Biochemist: The target is a YdhG-like domain-containing protein from Gammaproteobacteria: MTSKKFNSVEDYLSSLDSKQGNTLRDVIDVILKNFPDLDCKLSWNVPQICRGSDYVFGVSALKNHLALAPWSAKVVEDFKARLESEGYIVKKNLFQIPNDWKIDEKLLTDLVTARIAELD

The starting minibinder is: SLAKTIKSFFKEELKDYNAEDLIDKLEEAVKVMAKSGDSEKVKEILSKLSDEHKTLLTENLSVFFMMQGPGMKDPEDIKVAENVFDAALEVN

Modelled complex:
């Protein structure tokens, strides 16, 4: 139930349909592998990858898709043409991926790199 | 203001629901939290929602955070919103 207060990122991921949970777990794992100074915690009852108190990259599961937010309208705008050319639905602050998304490690790395550059 | 931003978001997201009570109580809760930080009063306000509206509230607050949070430039607005969300989870 999305209204349940989760106790951990893994508690949240385990509550999801298995495709959604596995996909979001893979997204988080790829980012933390490539940026080992970041941490993932729950904020707003959904996973948020942070550098200390700074939000870097958020994920959430919705009924029919997953949402990925690089925590910057500017980063999303800068990547919009690339994302749309690859078929993603792009919103002002996030883009959507399918529940069984094949992880695009280069895209994730590029997005997080751009967000970290704003913080530095 | 944060109260206006949250209200506008929820009006659009819940336009197909009968959600006026939810939206009114959410707006009041945000204003109370922003003015005084009184989490107990915020919980009191939100506890009066039906169980269905409490669920709808917490689900759509998570969506609000993901869609609108990066555009919130005032860190105090982010903190107020987080505190309202925590209160909503506690009463649900």
């Amino acid at each position: 139930m999305t209204s349940k207060k989760f106790n951990s990122v893994e508690d949240y991921l385990s509550s999801l349909d298995s495709k959604q949970g596995n996909t979001l777990r893979d997204v988080i794992d790829v980012i933390l592998k490539n940026f080992p100074d970041l941490d993932c915690k729950l904020s707003w009852n959904v996973p948020q990858i942070c550098r200390g108190s700074d939000y870097v990259f958020g994920v959430s599961a919705l009924k029919n898709h997953l949402a990925l937010a690089p925590w910057s309208a500017k980063v999303v705008e800068d990547f919009k043409a690339r994302l749309e050319s690859e078929g993603y639905i792009v919103k002002k602050n996030l883009f959507q991926i399918p529940n069984d998304w094949k992880i695009d490690e280069k895209l994730l790395t590029d997005l997080v790199t751009a967000r970290i550059a704003e913080l530095d | 203001s944060l109260a206006k931003t949250i209200k506008s978001f929820f009006k659009e997201e819940l336009k197909d629901y009968n959600a006026e009570d939810l939206i009114d109580k959410l707006e009041e809760a945000v204003k109370v939290m922003a003015k005084s930080g009184d989490s107990e009063k915020v919980k009191e306000i939100l506890s009066k929602l039906s169980d269905e509206h409490k669920t709808l509230l917490t689900e759509n607050l998570s969506v609000f955070f993901m869609m609108q949070g990066p555009g919130m430039k005032d860190p105090e607005d982010i903190k107020v919103a987080e505190n309202v969300f925590d209160a909503a989870l506690e009463v649900n």

Every structure and binding outcome here is predicted, and none is measured.

Is binding preserved, improved or reduced following the binder mutations M67E and F85L?

Structural biologist: Improved, in the prediction, so this variant becomes the incumbent. In helix 4, E67 keeps methionine's contact with target L94 and its backbone hydrogen bond to target N93. In helix 5, the smaller L85 still rests against target W44 but gives up N45. These contacts don't explain the gain, and neither mutation can take the credit alone.

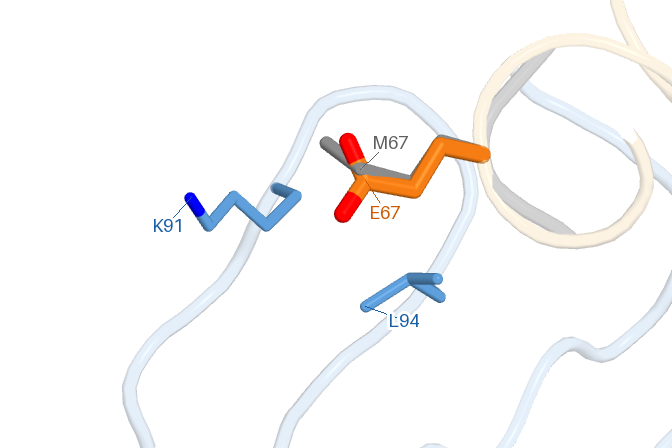
M67E near target K91 and L94, with the old side chain gray, the new one orange and target residues blue. Throughout, dashed lines are the polar contacts of just the one model drawn; the text goes by what most predictions agree on, which may be fewer bonds.

Biochemist: With F64L and E82M, is binding tightened or loosened?

Structural biologist: Loosened, by the look of the prediction, and the incumbent stays. F64 in helix 4 has no consistent target contact, while E82 in helix 5 lies against target W44. The variant cannot be placed reliably, so either a disturbed fold or the loss of glutamate beside W44 could be responsible.

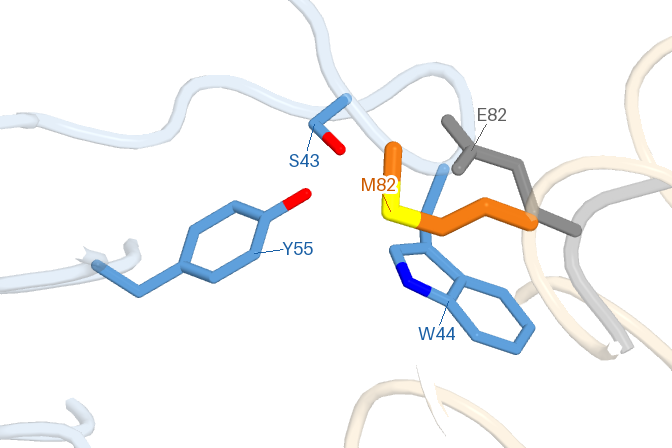
E82M with target S43, W44 and Y55.

Biochemist: Does G71P weaken binding?

Structural biologist: No, it greatly strengthens predicted binding and is carried forward. This loop position only grazes target N93 with either residue. Elsewhere, binder E13 gains a salt bridge to target K91, S62 meets target V46 and M66 reaches target A69, while F65 leaves target Y55 and W71, and M66 leaves target A67. Proline restricts the backbone, so it may hold the loop in a shape that seats the neighbouring helix better.

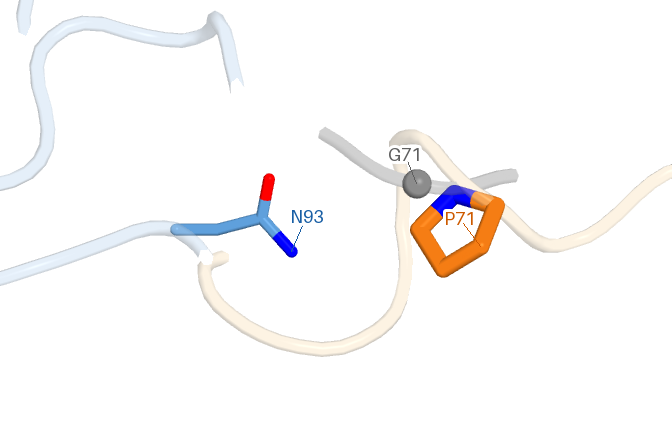
G71P beside target N93.

Biochemist: Do Q68E and N92Q sacrifice binding strength?

Structural biologist: No, predicted strength improves, and both join the incumbent. Q68 in helix 4 has no stable partner, whereas E68 forms a salt bridge with target K92. At the binder's tail, Q92 still touches target S3 but loses asparagine's hydrogen bond to its backbone. The new charge pair is a plausible cause, though no variant isolates it.

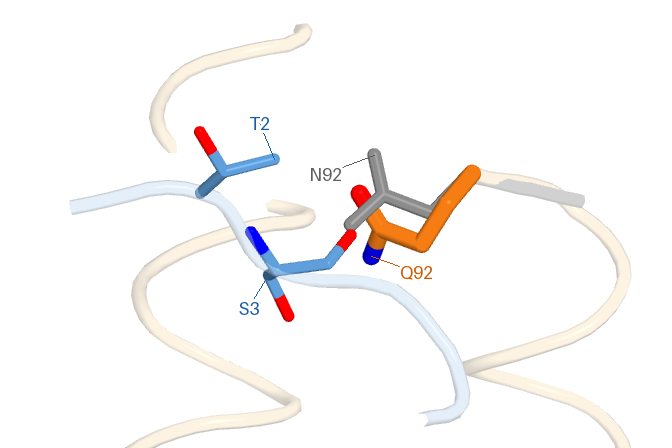
N92Q with target T2 and S3.

Biochemist: Do T58S and F65I give the target a stronger partner than the incumbent?

Structural biologist: No, a much weaker one is predicted, so both are dropped. In helix 4, S58 hydrogen-bonds to target S3, which threonine only brushes, and I65 meets target W44 as phenylalanine does. The contacts leave the loss unexplained, though a flat ring may suit tryptophan better than branched isoleucine does.

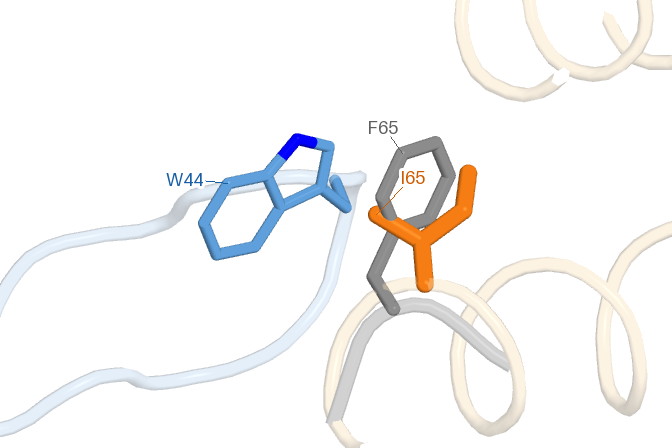
F65I beside target W44.

Biochemist: Characterise the binding outcome of S62T with L85W.

Structural biologist: Severely impaired binding, as modelled, and neither is kept. T62 in helix 4 retains serine's hydrogen bond to the target W44 backbone and its contact with V46. W85 touches target N45 as well as W44, and binder P71 settles against target N93. However, the E13 bridge to target K91, the M66 contact with target A69 and an E67 hydrogen bond to the target K92 backbone all disappear. The added bulk may shift the binder.

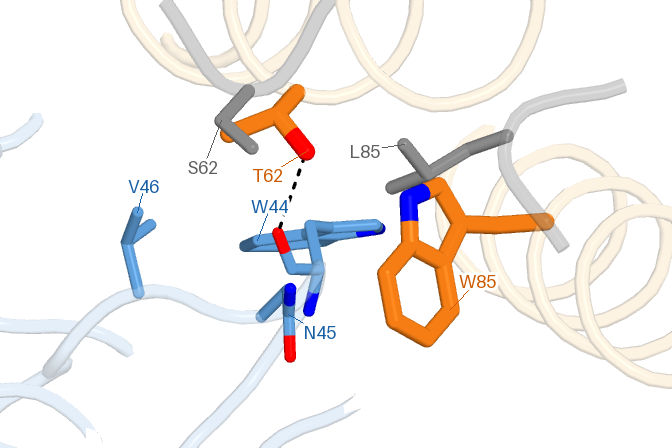
S62T and L85W with target W44, N45 and V46.

Biochemist: Is binding preserved, improved or reduced following L89E?

Structural biologist: Sharply reduced, in the prediction, so leucine stays. L89 in helix 5 lies against target K5 and N45, and the glutamate variant has no dependable placement. A nearby lysine might seem to invite an acid, but lysine also has a long hydrocarbon stem, and this spot probably favors nonpolar contact.

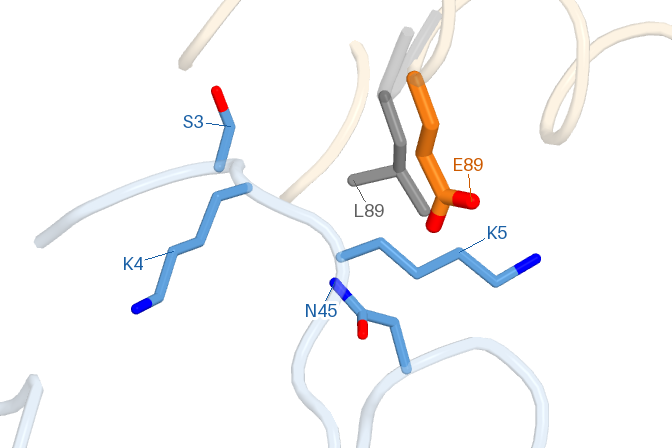
L89E with target S3, K4, K5 and N45.

Biochemist: With E67Y, is binding tightened or loosened?

Structural biologist: Loosened a great deal, going by the model, and the incumbent stands. There, E67 hydrogen-bonds to the backbone of target K92 and N93 and rests against K92 and L94. Tyrosine keeps only the K92 contact and the bond from its own backbone to N93. Binder E13 also loses target K91, and P70 loses target N93. The bulky ring apparently cannot replace a carboxylate that accepts hydrogen bonds from this target loop.

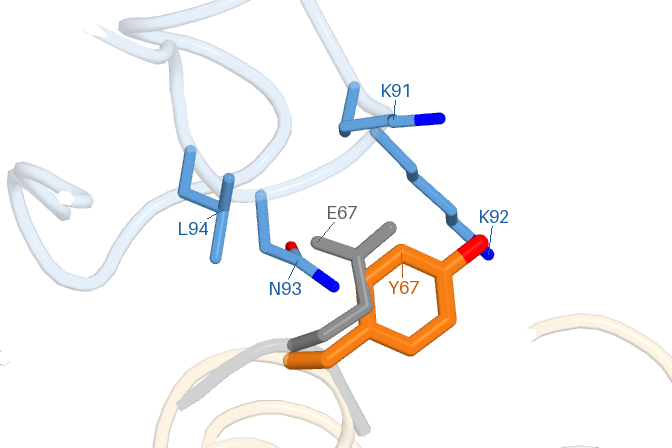
E67Y with target K91, K92, N93 and L94.

Biochemist: Do F65W and E67Q weaken binding?

Structural biologist: Yes, predicted binding falls steeply, and both are discarded. W65 reaches target Y55 and W71 in addition to W44. Binder A81 gains contact with target W44, while E82 loses its hydrogen bond to it. Q67, though similar in size to glutamate, keeps only its backbone bond to target N93. Extra aromatic contact may not repay that loss, but tryptophan could also be harmful itself.

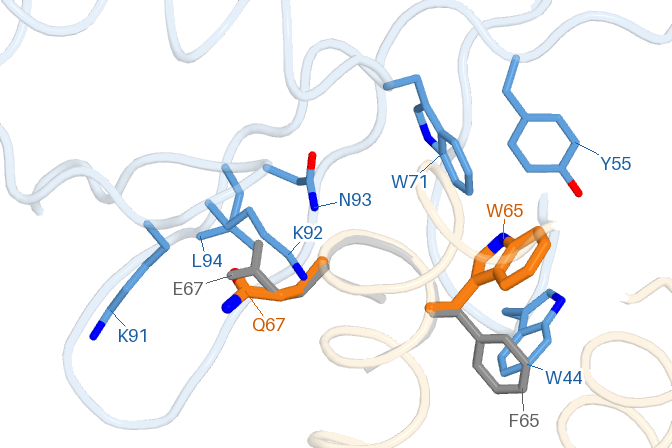
F65W and E67Q with target W44, Y55, W71 and K91 through L94.

Biochemist: Does E59G sacrifice binding strength?

Structural biologist: Yes, computed strength drops, so E59 remains. This helix 4 glutamate skims target M1, A61, L62 and K63, while glycine skims T2 and L62, and binder E67 gains contact with target N93. Such light contacts explain little. Glycine's flexibility may instead destabilise the helix carrying much of the interface.

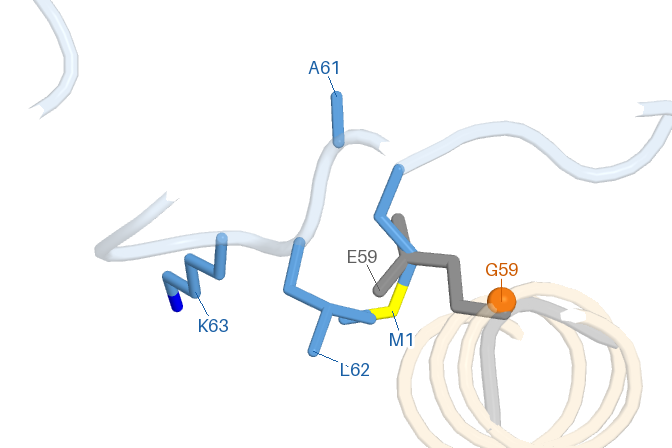
E59G with target M1, A61, L62 and K63.

Biochemist: Does P71D give the target a stronger partner than the incumbent?

Structural biologist: No, a weaker one is expected, and proline is retained. Where proline only brushes target K92 and N93, aspartate makes a salt bridge to the first and a hydrogen bond to the second, and binder M66 regains target A67. But binder E67 loses its K92 contact and its bonds to that loop's backbone. Aspartate may compete for the same loop while giving up proline's rigidity.

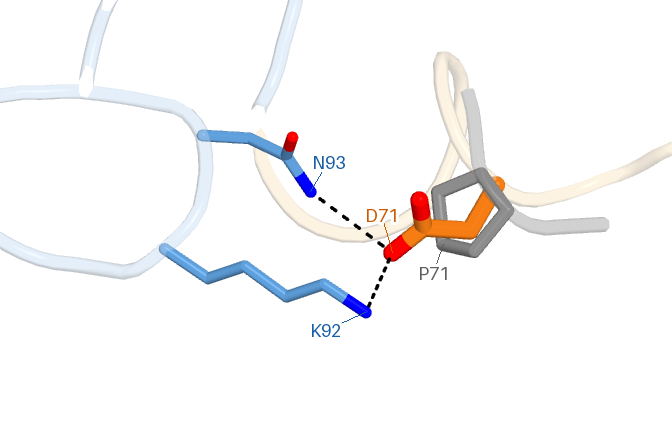
P71D with target K92 and N93.

Biochemist: Characterise the binding outcome of L85I with L89Q.

Structural biologist: Heavily impaired binding is predicted, so the incumbent holds. Its helix 5 leucines cover target W44, K5 and N45, whereas the variant finds no convincing arrangement. A polar residue at 89 again accompanies a large loss, although isoleucine's different branching at 85 may contribute.

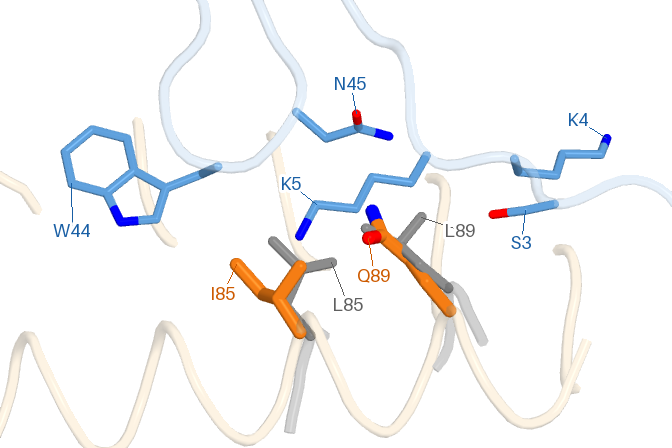
L85I and L89Q with target S3, K4, K5, W44 and N45.

Biochemist: Is binding preserved, improved or reduced following T55H and M66V?

Structural biologist: Greatly reduced, as computed, and neither is adopted. H55 in helix 4 makes fuller contact with target S3 than threonine does. M66 lies across the target's strands at G58, V59, S60 and A69, but valine only grazes V46, S60, A69 and L94. Binder E67 also loses its hold on target K92 and the N93 backbone. Valine is probably too short to fill methionine's place, though its effect isn't isolated.

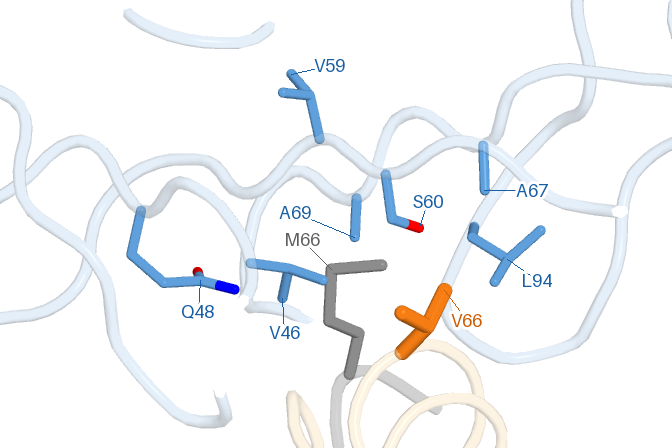
M66V with target V46, Q48, V59, S60, A67, A69 and L94.

Biochemist: With E82I and L85R, is binding tightened or loosened?

Structural biologist: Much loosened, the prediction suggests, so both are set aside. In the incumbent, E82 and L85 both touch target W44, and E82 hydrogen-bonds to it. The variant's placement is too uncertain to read contacts from. Isoleucine's side chain cannot make that bond and arginine brings charge to a nonpolar contact, so either could hurt.

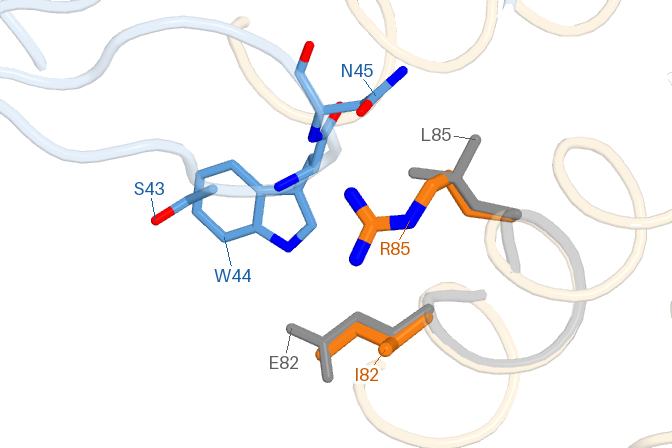
E82I and L85R, laid onto the incumbent's pose, with target S43, W44 and N45.

Biochemist: Do L89E and Q92M weaken binding?

Structural biologist: Yes, drastically in the model, and the incumbent is unchanged. L89 contacts target K5 and N45 and Q92 contacts target S3, but the variant has no trustworthy binding position. L89E alone does similar damage, so methionine offers no evident rescue and its own effect is unclear.

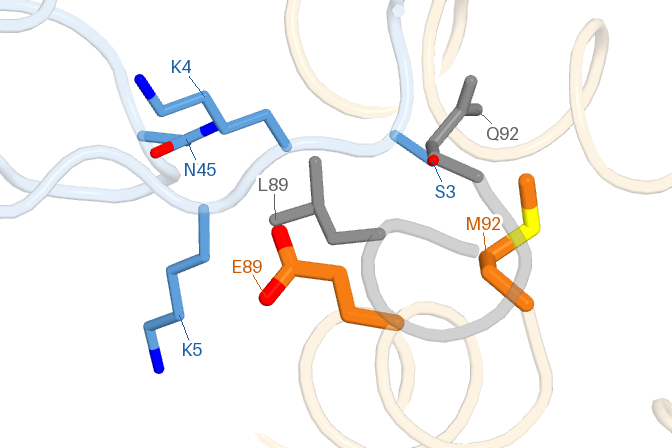
L89E and Q92M with target S3, K4, K5 and N45.

Biochemist: Do M66Y and E67I sacrifice binding strength?

Structural biologist: Yes, a great deal of predicted strength, and neither is kept. No reliable complex emerges. Rigid tyrosine may not fit where flexible methionine lies on the target's strands, and isoleucine cannot reproduce glutamate's hydrogen bonds to target K92 and N93.

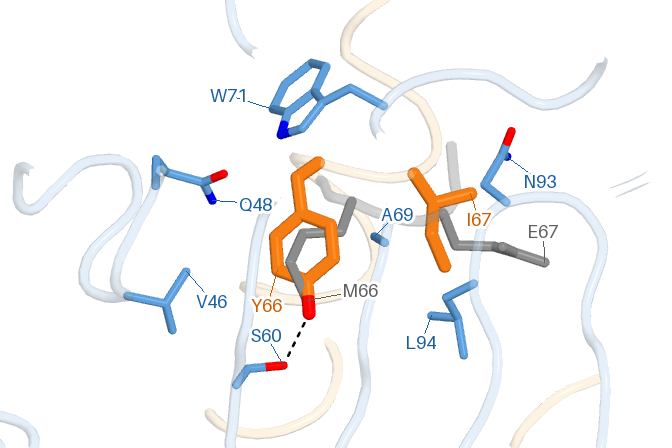
M66Y and E67I with target V46, Q48, S60, A69, W71, N93 and L94.

Biochemist: Which design is best overall?

Structural biologist: The one carrying M67E, Q68E, G71P, F85L and N92Q, predicted to bind far better than the start, with a confidently modelled interface: SLAKTIKSFFKEELKDYNAEDLIDKLEEAVKVMAKSGDSEKVKEILSKLSDEHKTLLTENLSVFFMEEGPPMKDPEDIKVAENVLDAALEVQ

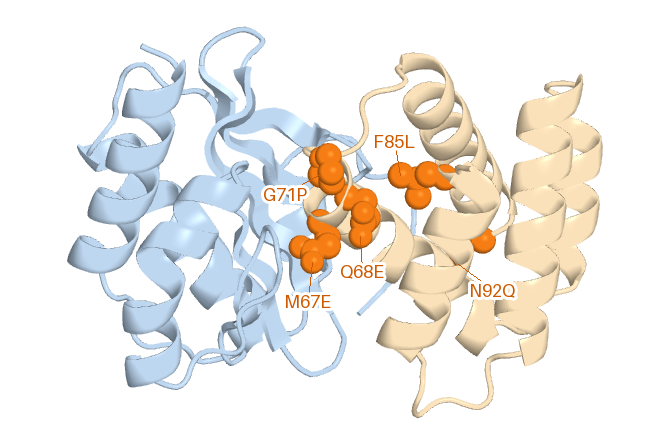
The final complex, with the target pale blue, the binder pale orange and side chains that differ from the start as orange spheres.

Biochemist: What does this target want from a binder?

Structural biologist: The predictions favor acidic side chains facing the target loop from K91 to L94: binder E67 for hydrogen bonds to its backbone, and E13 and E68 for salt bridges. Proline at binder position 71 gives the clearest single gain, probably through backbone shape. Flexible, nonpolar M66 suits the target's strands. Around target W44, the favored arrangement has small polar S62, aromatic F65, hydrogen-bonding E82 and medium-sized L85, with nonpolar L89 against target K5 and N45.

They disfavor glutamate at binder position 89, tyrosine at 67, glycine at 59 and aspartate at 71. Paired mutations also argue, less directly, against replacing M66 or putting bulk or charge at 85. New contacts are a poor trade when they come with the loss of E67's hold on the target loop.